User: The target is small ribosomal subunit protein bS16 from Myxococcia: MVRVRMTRKGTSKRSFFRIVVADERSPRDGRFIEQVGWYDPLPNPAKVKLNLERYRHWLKVGARPTETVAQIAKRYEKALSAAKQ

The starting binder is a nanobody: EVQLVESGGGLVQAGGFLRLSCELRGSTISDYFIAWFRQAPGKEREFVAGMLSDGLSEEFVKGRFTISRDNAKSTVYLQMSSLKPEDTAIYFCARIELVFGSGDIVAEVYWGRGTQVTVSS

Backbone model:
């Protein structure tokens, strides 16, 4: 099963998270098929980016997001829609 | 600091065309949503067109306006055609970044000062 999940990337002094499409059996921080976003907790406010086109494509072809990714994506879509109003 | 500078506005007759430019200073345009909004007198600011960071664009004025970008120049364009008097407005570009704030994801918007477009009948 293909998942959309967060993985940690960065140095011991700076955490950075990728939102990636990966095989469910892959280690969390292991190889992945495609990066579709990122989360950077260090700035204030914390920054987030999601490529909605690629995210939606992967969901359409059967990838399942983790609960955390699904919540981020829902909030991201809501905020983007509101910004266009 | 991030600064957005619009240009290309002016007076044009109905049916004409204009190309607006938005130069981002102090920022790249990759990884951000860049959009054009407009505000006519006495009306709320409204979304006109937007471009996702991956080059995907959204068209809103029924195929009359096209958004494009030049990453090397940090510039986004709004090509306006078949202009009508109701298109008369101040046109603003915006860099929109979605961030975690106030317990949710919210938009952080950097606005330009705007450029006036006036379409005479």
């Amino acid at each position: 099963m293909v998942r959309v999940r967060m993985t940690r990337k960065g140095t011991s002094k700076r955490s950075f998270f990728r939102i990636v499409v990966a095989d469910e059996r892959s280690p969390r921080d292991g190889r992945f098929i495609e990066q579709v976003g990122w989360y950077d907790p260090l700035p204030n406010p914390a920054k987030v980016k999601l490529n909605l086109e690629r995210y939606r494509h992967w969901l359409k072809v059967g990838a399942r997001p983790t609960e955390t990714v699904a919540q981020i994506a829902k909030r991201y879509e809501k905020a983007l829609s509101a910004a266009k109003q | 600091e991030v600064q957005l500078v619009e240009s290309g506005g002016g007076l044009v007759q109905a049916g004409g065309f204009l190309r607006l430019s938005c130069e981002l200073r102090g920022s790249t345009i990759s990884d951000y949503f860049i959009a054009w909004f407009r505000q006519a007198p006495g009306k709320e600011r409204e979304f006109v067109a937007g471009m996702l960071s991956d080059g995907l664009s959204e068209e809103f004025v029924k195929g009359r306006f096209t958004i494009s970008r030049d990453n090397a120049k940090s510039t986004v364009y709004l090509q306006m055609s078949s202009l009508k008097p109701e298109d008369t407005a101040i046109y603003f570009c915006a860099r929109i970044e979605l961030v975690f704030g106030s317990g949710d994801i919210v938009a952080e918007v950097y606005w330009g000062r705007g450029t006036q477009v006036t379409v005479s009948s």

How does it sit on the target?

Advisor: Every structure and binding outcome here is predicted, and none is measured. With residues numbered sequentially along each chain, the binder's CDR3 lays Leu98, Phe100 and Ile105 across a largely hydrophobic surface between the target's Ala46 to Leu50 strand and the helix bearing Ile72, Tyr76, Ala79 and Leu80. Binder Phe33 in CDR1 and framework Phe37 and Phe47 gather around target Lys84, while CDR2 reaches target Lys49 and Glu53.

User: Binder Glu58 forms a salt bridge with target Lys84, and Phe100 rests against target Tyr39, Ala46, Val48 and Ile72. What's the verdict on Glu58Tyr+Phe100Val?

Advisor: Unfavourable, with much weaker predicted binding. The mutant has no reliable pose. Losing a charge pair and shrinking an aromatic anchor could each hurt, and their effects cannot be separated.

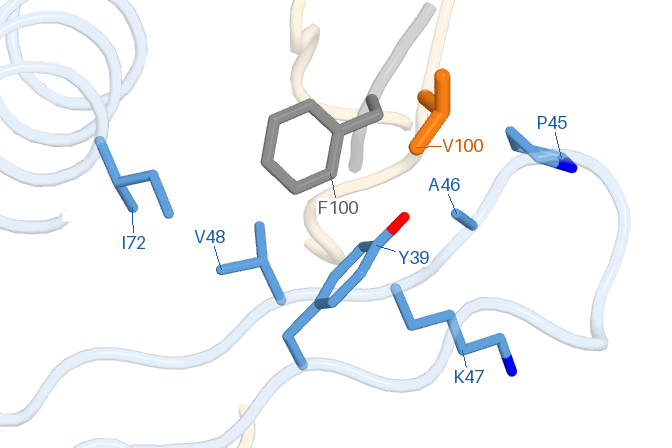
Phe100Val is overlaid on the earlier pose near target Tyr39, Val48 and Ile72, with the old side chain gray, the new one orange and target residues blue. Only one of the repeated predictions is pictured each time, with dashes for its possible hydrogen bonds; the text follows the consensus of the predictions, so the two can differ.

User: Binder Val99 leans on target Pro45. Is Val99Trp expected to be affinity-enhancing or affinity-reducing?

Advisor: Expected to be reducing. The binder's placement becomes uncertain, perhaps because the bulky indole fits poorly beside this target loop.

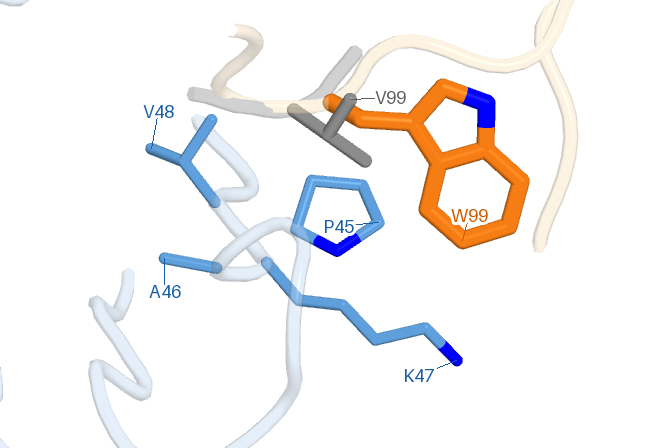
Val99Trp is shown beside target Pro45, Ala46 and Lys47.

User: In CDR3, Ile96 contacts target Ala83, and Ala107 grazes target Ala79 and Ala83. With Ile96Val+Ala107Gly, is binding tightened or loosened?

Advisor: Greatly loosened, by the look of the prediction, and no dependable pose emerges. Both substitutions remove carbon next to the target helix, and glycine may also make the loop floppier.

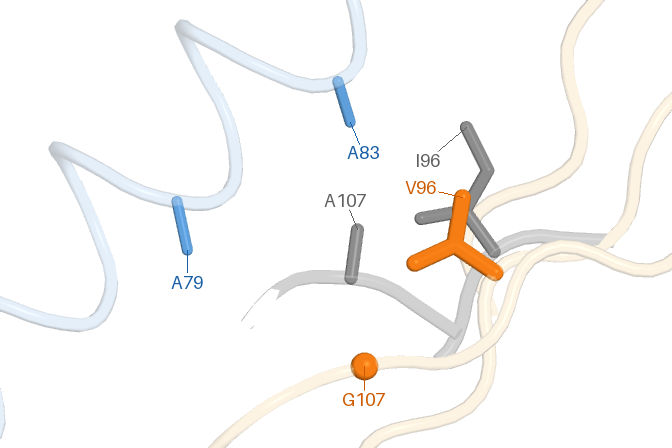
Ile96Val+Ala107Gly is overlaid on the earlier pose near target Ala79 and Ala83.

User: Binder Glu97 pairs with target Lys47, and Leu98 sits against target Tyr76, Ala79 and Leu80. Up, down or flat: how does Glu97Asp+Leu98Ser affect binding?

Advisor: Far down, as predicted, with no trustworthy pose. Serine gives up a hydrophobic contact and aspartate shortens the acid's reach, though this pair cannot apportion the loss.

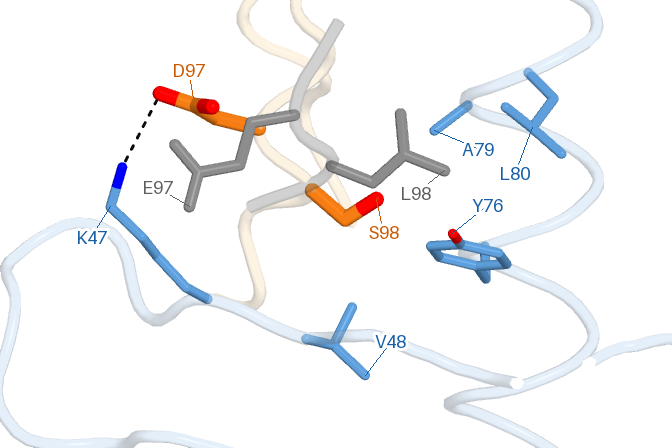
Glu97Asp+Leu98Ser is shown with target Lys47, Tyr76, Ala79 and Leu80.

User: Changing only that helix-facing leucine, is the Leu98Asp mutant a weaker or stronger partner for the target?

Advisor: Much weaker, the prediction suggests, and again the binder cannot be placed reliably. A carboxylate would have to shed water against a nonpolar patch, so position 98 probably needs a hydrophobic side chain.

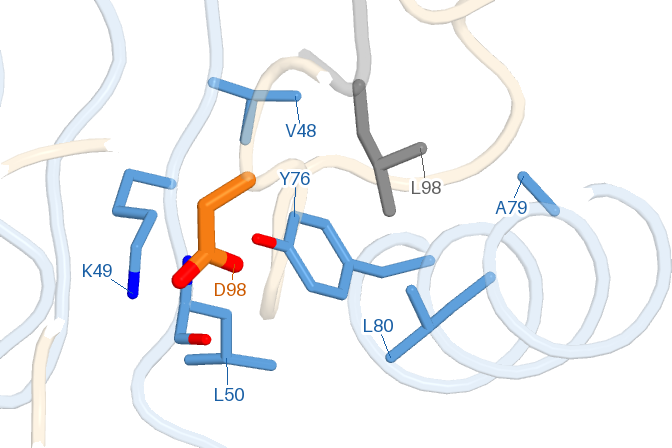
Leu98Asp is overlaid on the earlier pose among target Val48, Tyr76 and Leu80.

User: Asp54 in CDR2 brushes target Asn51 and Glu53, as binder Ala107 does target Ala79 and Ala83. Where does Asp54Gln+Ala107Tyr stand relative to the running best, still the starting design?

Advisor: Far behind in predicted binding. There is no reliable pose to explain why. Tyrosine may be too large for alanine's space, but neither substitution is isolated.

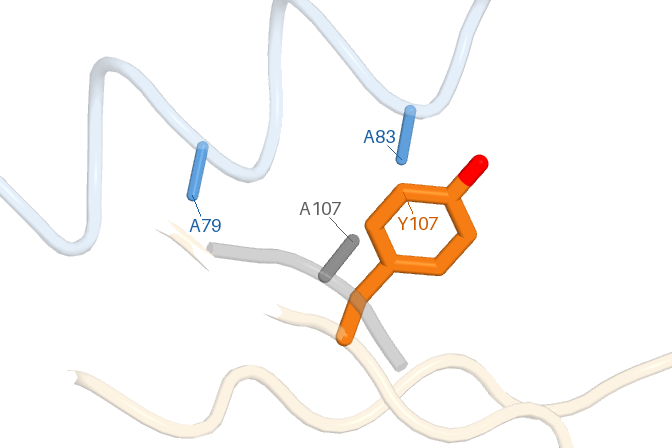
Ala107Tyr is shown near target Ala79 and Ala83.

User: What's the verdict on Asp54Tyr, at that same lightly engaged CDR2 position?

Advisor: Favourable: predicted binding improves, and this becomes the running best. Tyr54 lies against target Asn51. Binder Leu52 gains contact with target Lys84, Phe33 trades target Leu80 for Lys49, and Ser53 loses its hydrogen bond to that lysine. The benefit may come from the ring's added surface or from this wider resettling.

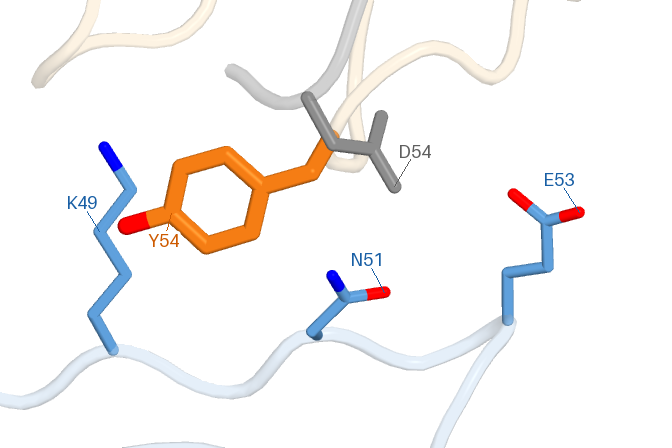
Asp54Tyr is shown with target Lys49, Asn51 and Glu53.

User: Besides touching the helix, binder Leu98 now makes a backbone hydrogen bond with target Val48. Is Leu98Ile expected to enhance or reduce affinity?

Advisor: Expected to do neither, so the running best stands. Isoleucine keeps those contacts and also presses on target Val48, which binder Ile105 releases. The backbone of binder Ser30 gains a hydrogen bond to target Lys49. The patch seems to accept either isomer.

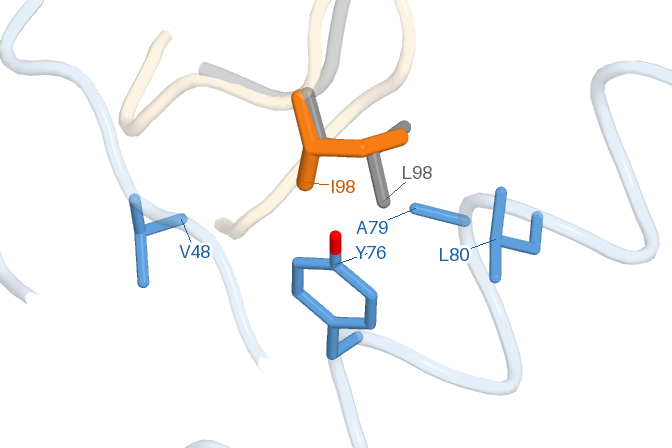
Leu98Ile is shown among target Val48, Tyr76, Ala79 and Leu80.

User: Binder Phe33 touches target Lys49 and Tyr76, Tyr54 touches target Asn51, and Val99 touches target Pro45. Does Phe33Met+Tyr54Leu+Val99Ile tighten or loosen binding?

Advisor: It loosens it, as modelled. Met33 only skims target Tyr76 and Leu80. Leu54 keeps its partner and adds a backbone hydrogen bond to it, and Ile99 stays on the proline. Lost aromatic packing at 33 is a plausible but unproven cause.

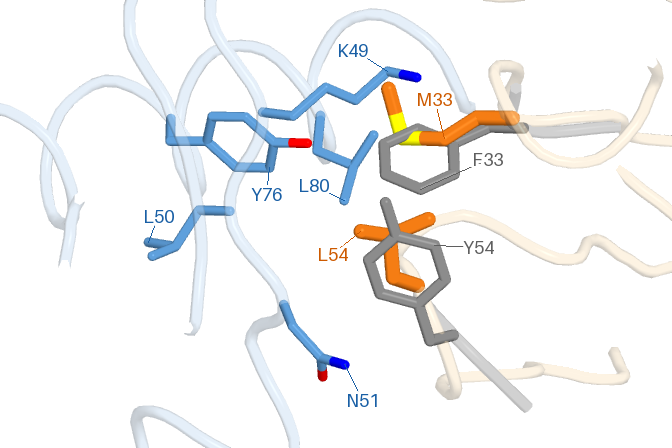
Phe33Met and Tyr54Leu are shown with target Lys49, Asn51, Tyr76 and Leu80.

User: Binder Phe100 contacts target Tyr39, Ala46 and Val48, while Glu108 hardly reaches target Pro45. Is binding up, down or flat with Phe100Tyr+Glu108Val?

Advisor: Down, in the prediction. Tyr100 keeps the backbone bond to target Ala46 but leaves Val48, and Val108 makes no lasting contact. Among other shifts, binder Leu98 loses its backbone bond to target Val48. The added hydroxyl may suit this nonpolar site poorly, although Val108 could contribute.

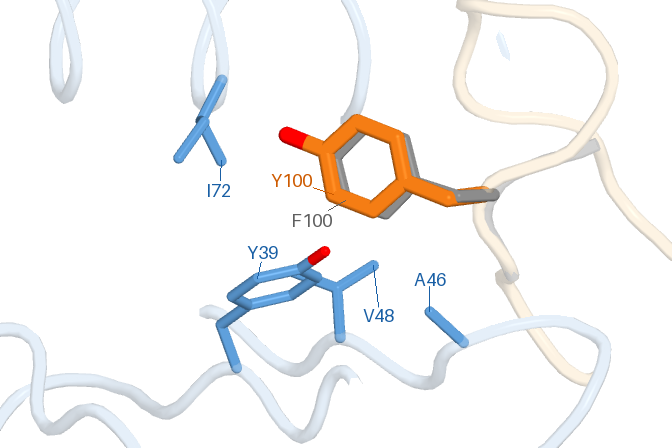
Phe100Tyr is shown with target Tyr39, Ala46, Val48 and Ile72.

User: Binder Ser53 hydrogen-bonds to target Asn51, and Leu98 spans the target's strand and helix. Is Ser53Asp+Leu98Ile a weaker or stronger partner?

Advisor: Stronger, it appears from the prediction, and both substitutions carry forward. Asp53 hydrogen-bonds to the backbone of target Leu52 and Glu53. Ile98 adds packing against target Val48, while binder Ile105 leaves target Val48 and Tyr76. Since Leu98Ile alone is neutral, Asp53 probably makes the difference: a carboxylate suits the exposed backbone amides at the start of a helix.

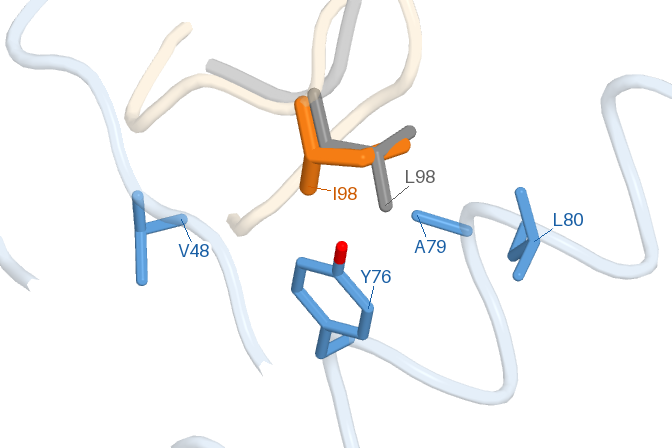
Leu98Ile is shown in this mutant with target Val48, Tyr76, Ala79 and Leu80.

User: The binder's own Leu52 touches target Lys84, and Ile105 touches target Ile72 and Arg75. Where does Leu52Asp+Ile105Gly stand against the running best?

Advisor: Ahead in predicted binding, so it takes over. Asp52 hydrogen-bonds to target Asn51, and Gly105 only grazes the helix. Binder Phe100 gains target Arg75 and Tyr76, and Ile96 gains target Leu80, although CDR1 loses contacts with target Lys49 and Tyr76. Aspartate may suit the polar edge while glycine makes room for Phe100, but neither can be credited alone.

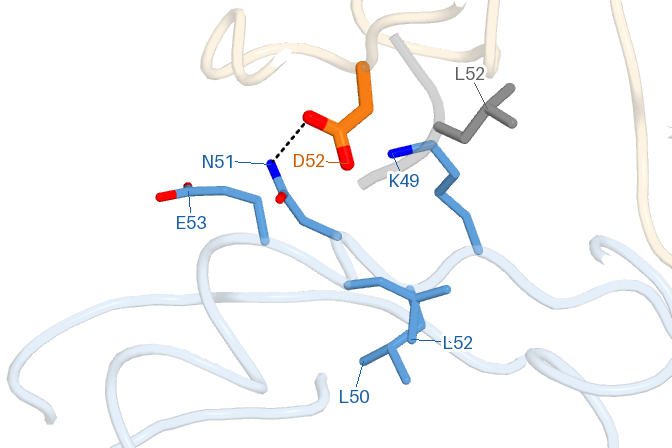
Leu52Asp is shown near target Lys49, Asn51 and Glu53, with the old binder overlaid on the new pose.

User: Tyr32 in CDR1 makes only glancing contact with target Lys49. What's the verdict on Tyr32Thr?

Advisor: Neutral. Predicted binding is about the same, so it is not kept. Threonine is just as marginal, and a new hydrogen bond from binder Asp31 to target Trp38 brings no evident gain.

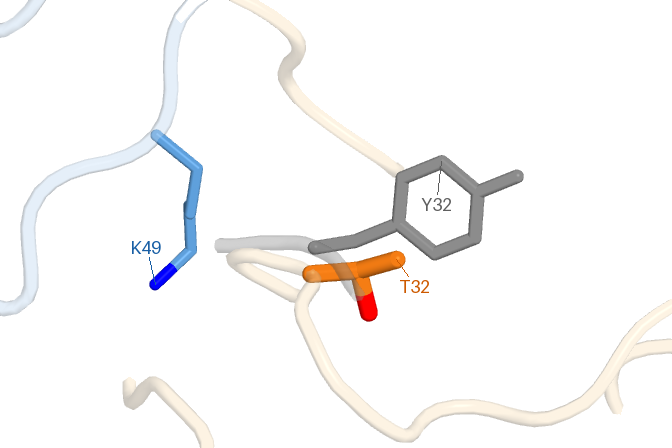
Tyr32Thr is shown beside target Lys49.

User: Binder Asp53 now has no stable contact, and Tyr54 just brushes target Glu53. Is Asp53Gly+Tyr54Ser expected to enhance or reduce affinity?

Advisor: Neither is expected, and the running best stays. Gly53 grazes target Lys49, and Ser54 hydrogen-bonds to target Asn51. Side chains that helped earlier seem dispensable once the interface has rearranged.

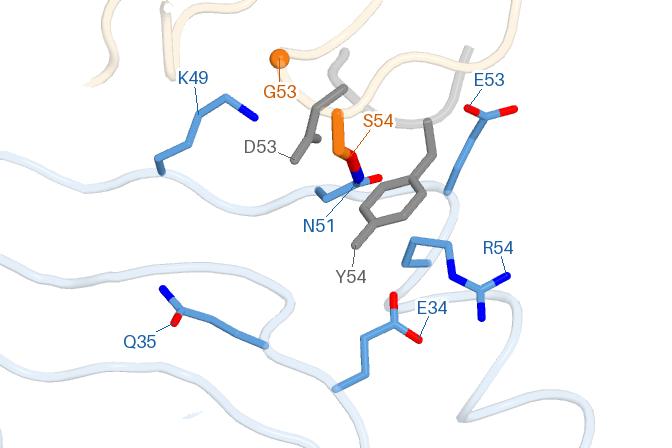
Asp53Gly+Tyr54Ser is shown near target Lys49, Asn51 and Glu53.

User: Binder Ile98 nestles against target Val48, Tyr76, Ala79 and Leu80. With Ile98Val, is binding tightened or loosened?

Advisor: Loosened, going by the prediction. Valine keeps the backbone bond and the other packing but no longer reaches target Leu80. Being hydrophobic is apparently not enough here without the length.

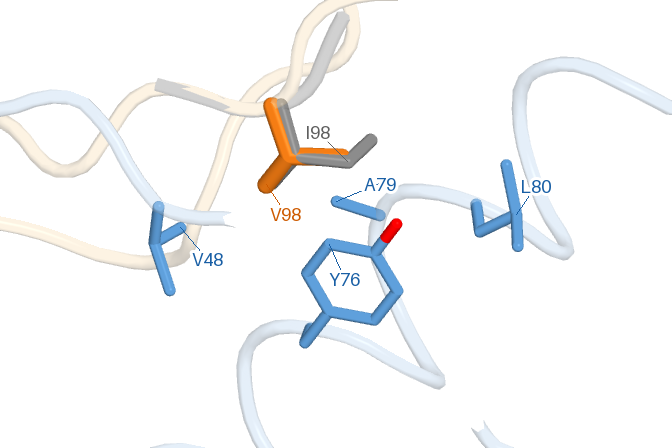
Ile98Val is shown among target Val48, Tyr76, Ala79 and Leu80.

User: Binder Tyr32 and Tyr54 skim target Lys49 and Glu53 respectively, and Glu97 now lacks a regular partner. Up, down or flat for Tyr32Thr+Tyr54Met+Glu97Asp?

Advisor: Up, as computed, making this the running best. Thr32 still skims the lysine, Met54 grazes target Asn51, and Asp97 holds no lasting contact. Binder Leu56 gains a backbone hydrogen bond to target Glu53. The substituted residues' own contacts do not explain the gain.

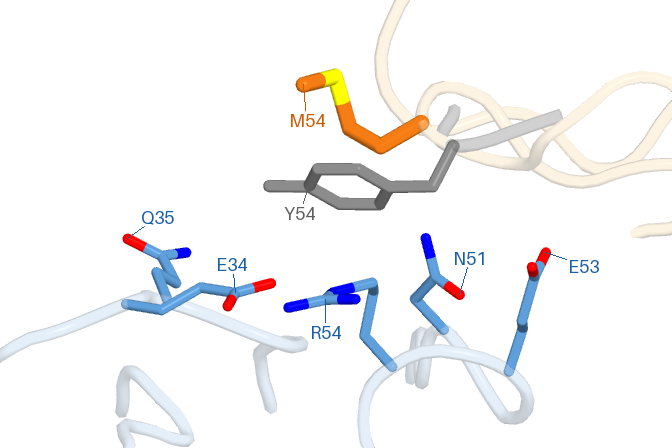
Tyr54Met is shown near target Asn51, Glu53 and Arg54.

User: Binder Gly55 lightly touches target Asn51 and Glu53, next to that Leu56 backbone bond. Is Gly55Ala+Leu56Ile a weaker or stronger partner?

Advisor: Apparently neither, in the prediction, so it is not carried forward. Ala55 rests on target Glu53, and Ile56 keeps the hydrogen bond, which plausibly depends little on the side chain.

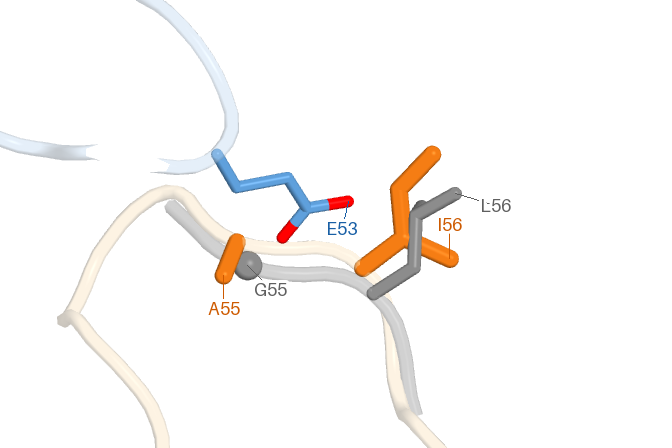
Gly55Ala+Leu56Ile is shown beside target Glu53.

User: Binder Phe100 now sits among target Val48, Ile72, Arg75 and Tyr76, with its backbone bonded to target Ala46. Where does Phe100Arg stand relative to the running best?

Advisor: Far behind in predicted binding, with no credible pose. Arginine probably sacrifices the ring's packing while bringing positive charge into a nonpolar site beside target Arg75.

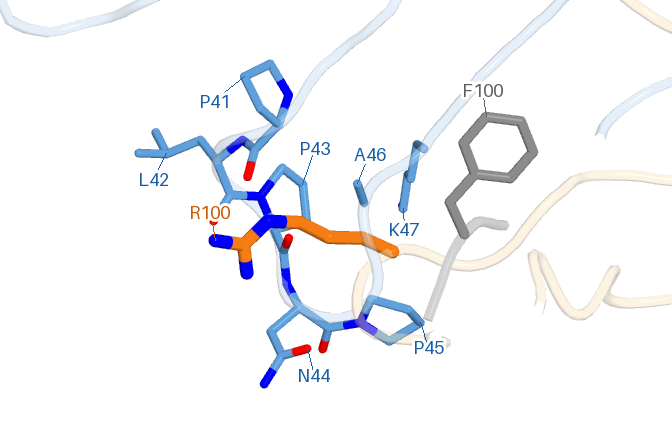
Phe100Arg is overlaid on the earlier pose near target Pro45, Ala46 and Lys47.

User: Binder Leu56 bonds through its backbone to target Glu53, and Gly105 scarcely meets target Arg75 and Ala79. What's the verdict on Leu56Ile+Gly105Leu?

Advisor: Unfavourable, with weaker predicted binding. Ile56 touches target Glu53 and Arg54 but loses the hydrogen bond, as CDR2 rearranges. Leu105 reaches target Val48, Arg75 and Tyr76, while binder Phe100 loses target Ile72. Ile56 is tolerated alongside Ala55, so leucine crowding Phe100 is the likelier cause, though it is not isolated.

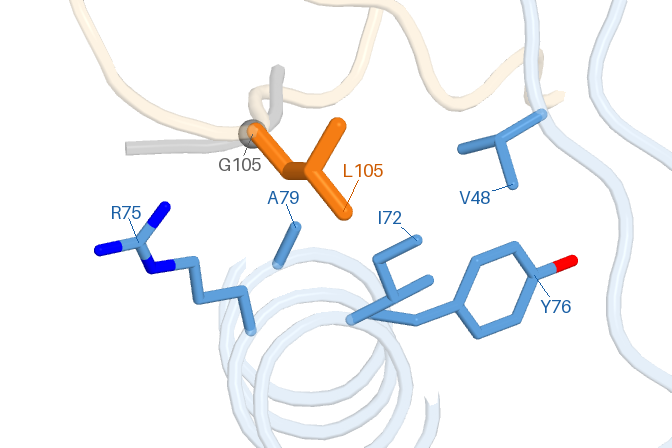
Gly105Leu is shown with target Val48, Ile72, Arg75 and Tyr76.

User: Which design is best overall?

Advisor: It is the start plus Tyr32Thr+Leu52Asp+Ser53Asp+Asp54Met+Glu97Asp+Leu98Ile+Ile105Gly, with a confidently modelled interface and far better predicted binding: EVQLVESGGGLVQAGGFLRLSCELRGSTISDTFIAWFRQAPGKEREFVAGMDDMGLSEEFVKGRFTISRDNAKSTVYLQMSSLKPEDTAIYFCARIDIVFGSGDGVAEVYWGRGTQVTVSS

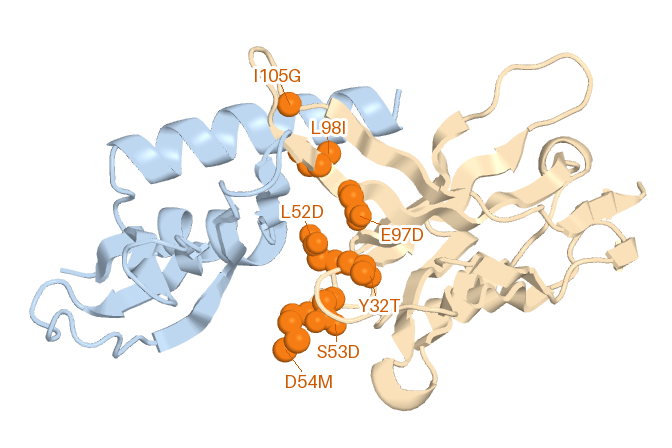
The final complex shows the target in pale blue and the binder in pale orange, with side chains that differ from the start as orange spheres.

User: What does this target want from a binder?

Advisor: The predictions favour a CDR3 that fills the hydrophobic surface between strand and helix. That means leucine or isoleucine at binder position 98, long enough to reach target Leu80, and phenylalanine at 100, with their backbones bonded to target Val48 and Ala46. In the best design, binder Ile96 and Val99 flank this core, the Gly101 and Gly103 backbones bond to target Arg75, and Asp104 pairs with target Lys78. Binder Phe33, Phe37 and Phe47 surround target Lys84.

Glycine at 105 is favoured together with aspartate at 52, which meets target Lys49 and Asn51, while binder positions 53 to 56 accept more variety. The predictions argue against charge at 98 or 100, a shorter side chain at 98, and tryptophan at 99. Less certainly, because those substitutions come in combinations, they also discourage replacing Phe33, Ile96 or Ala107, or restoring bulk at 105.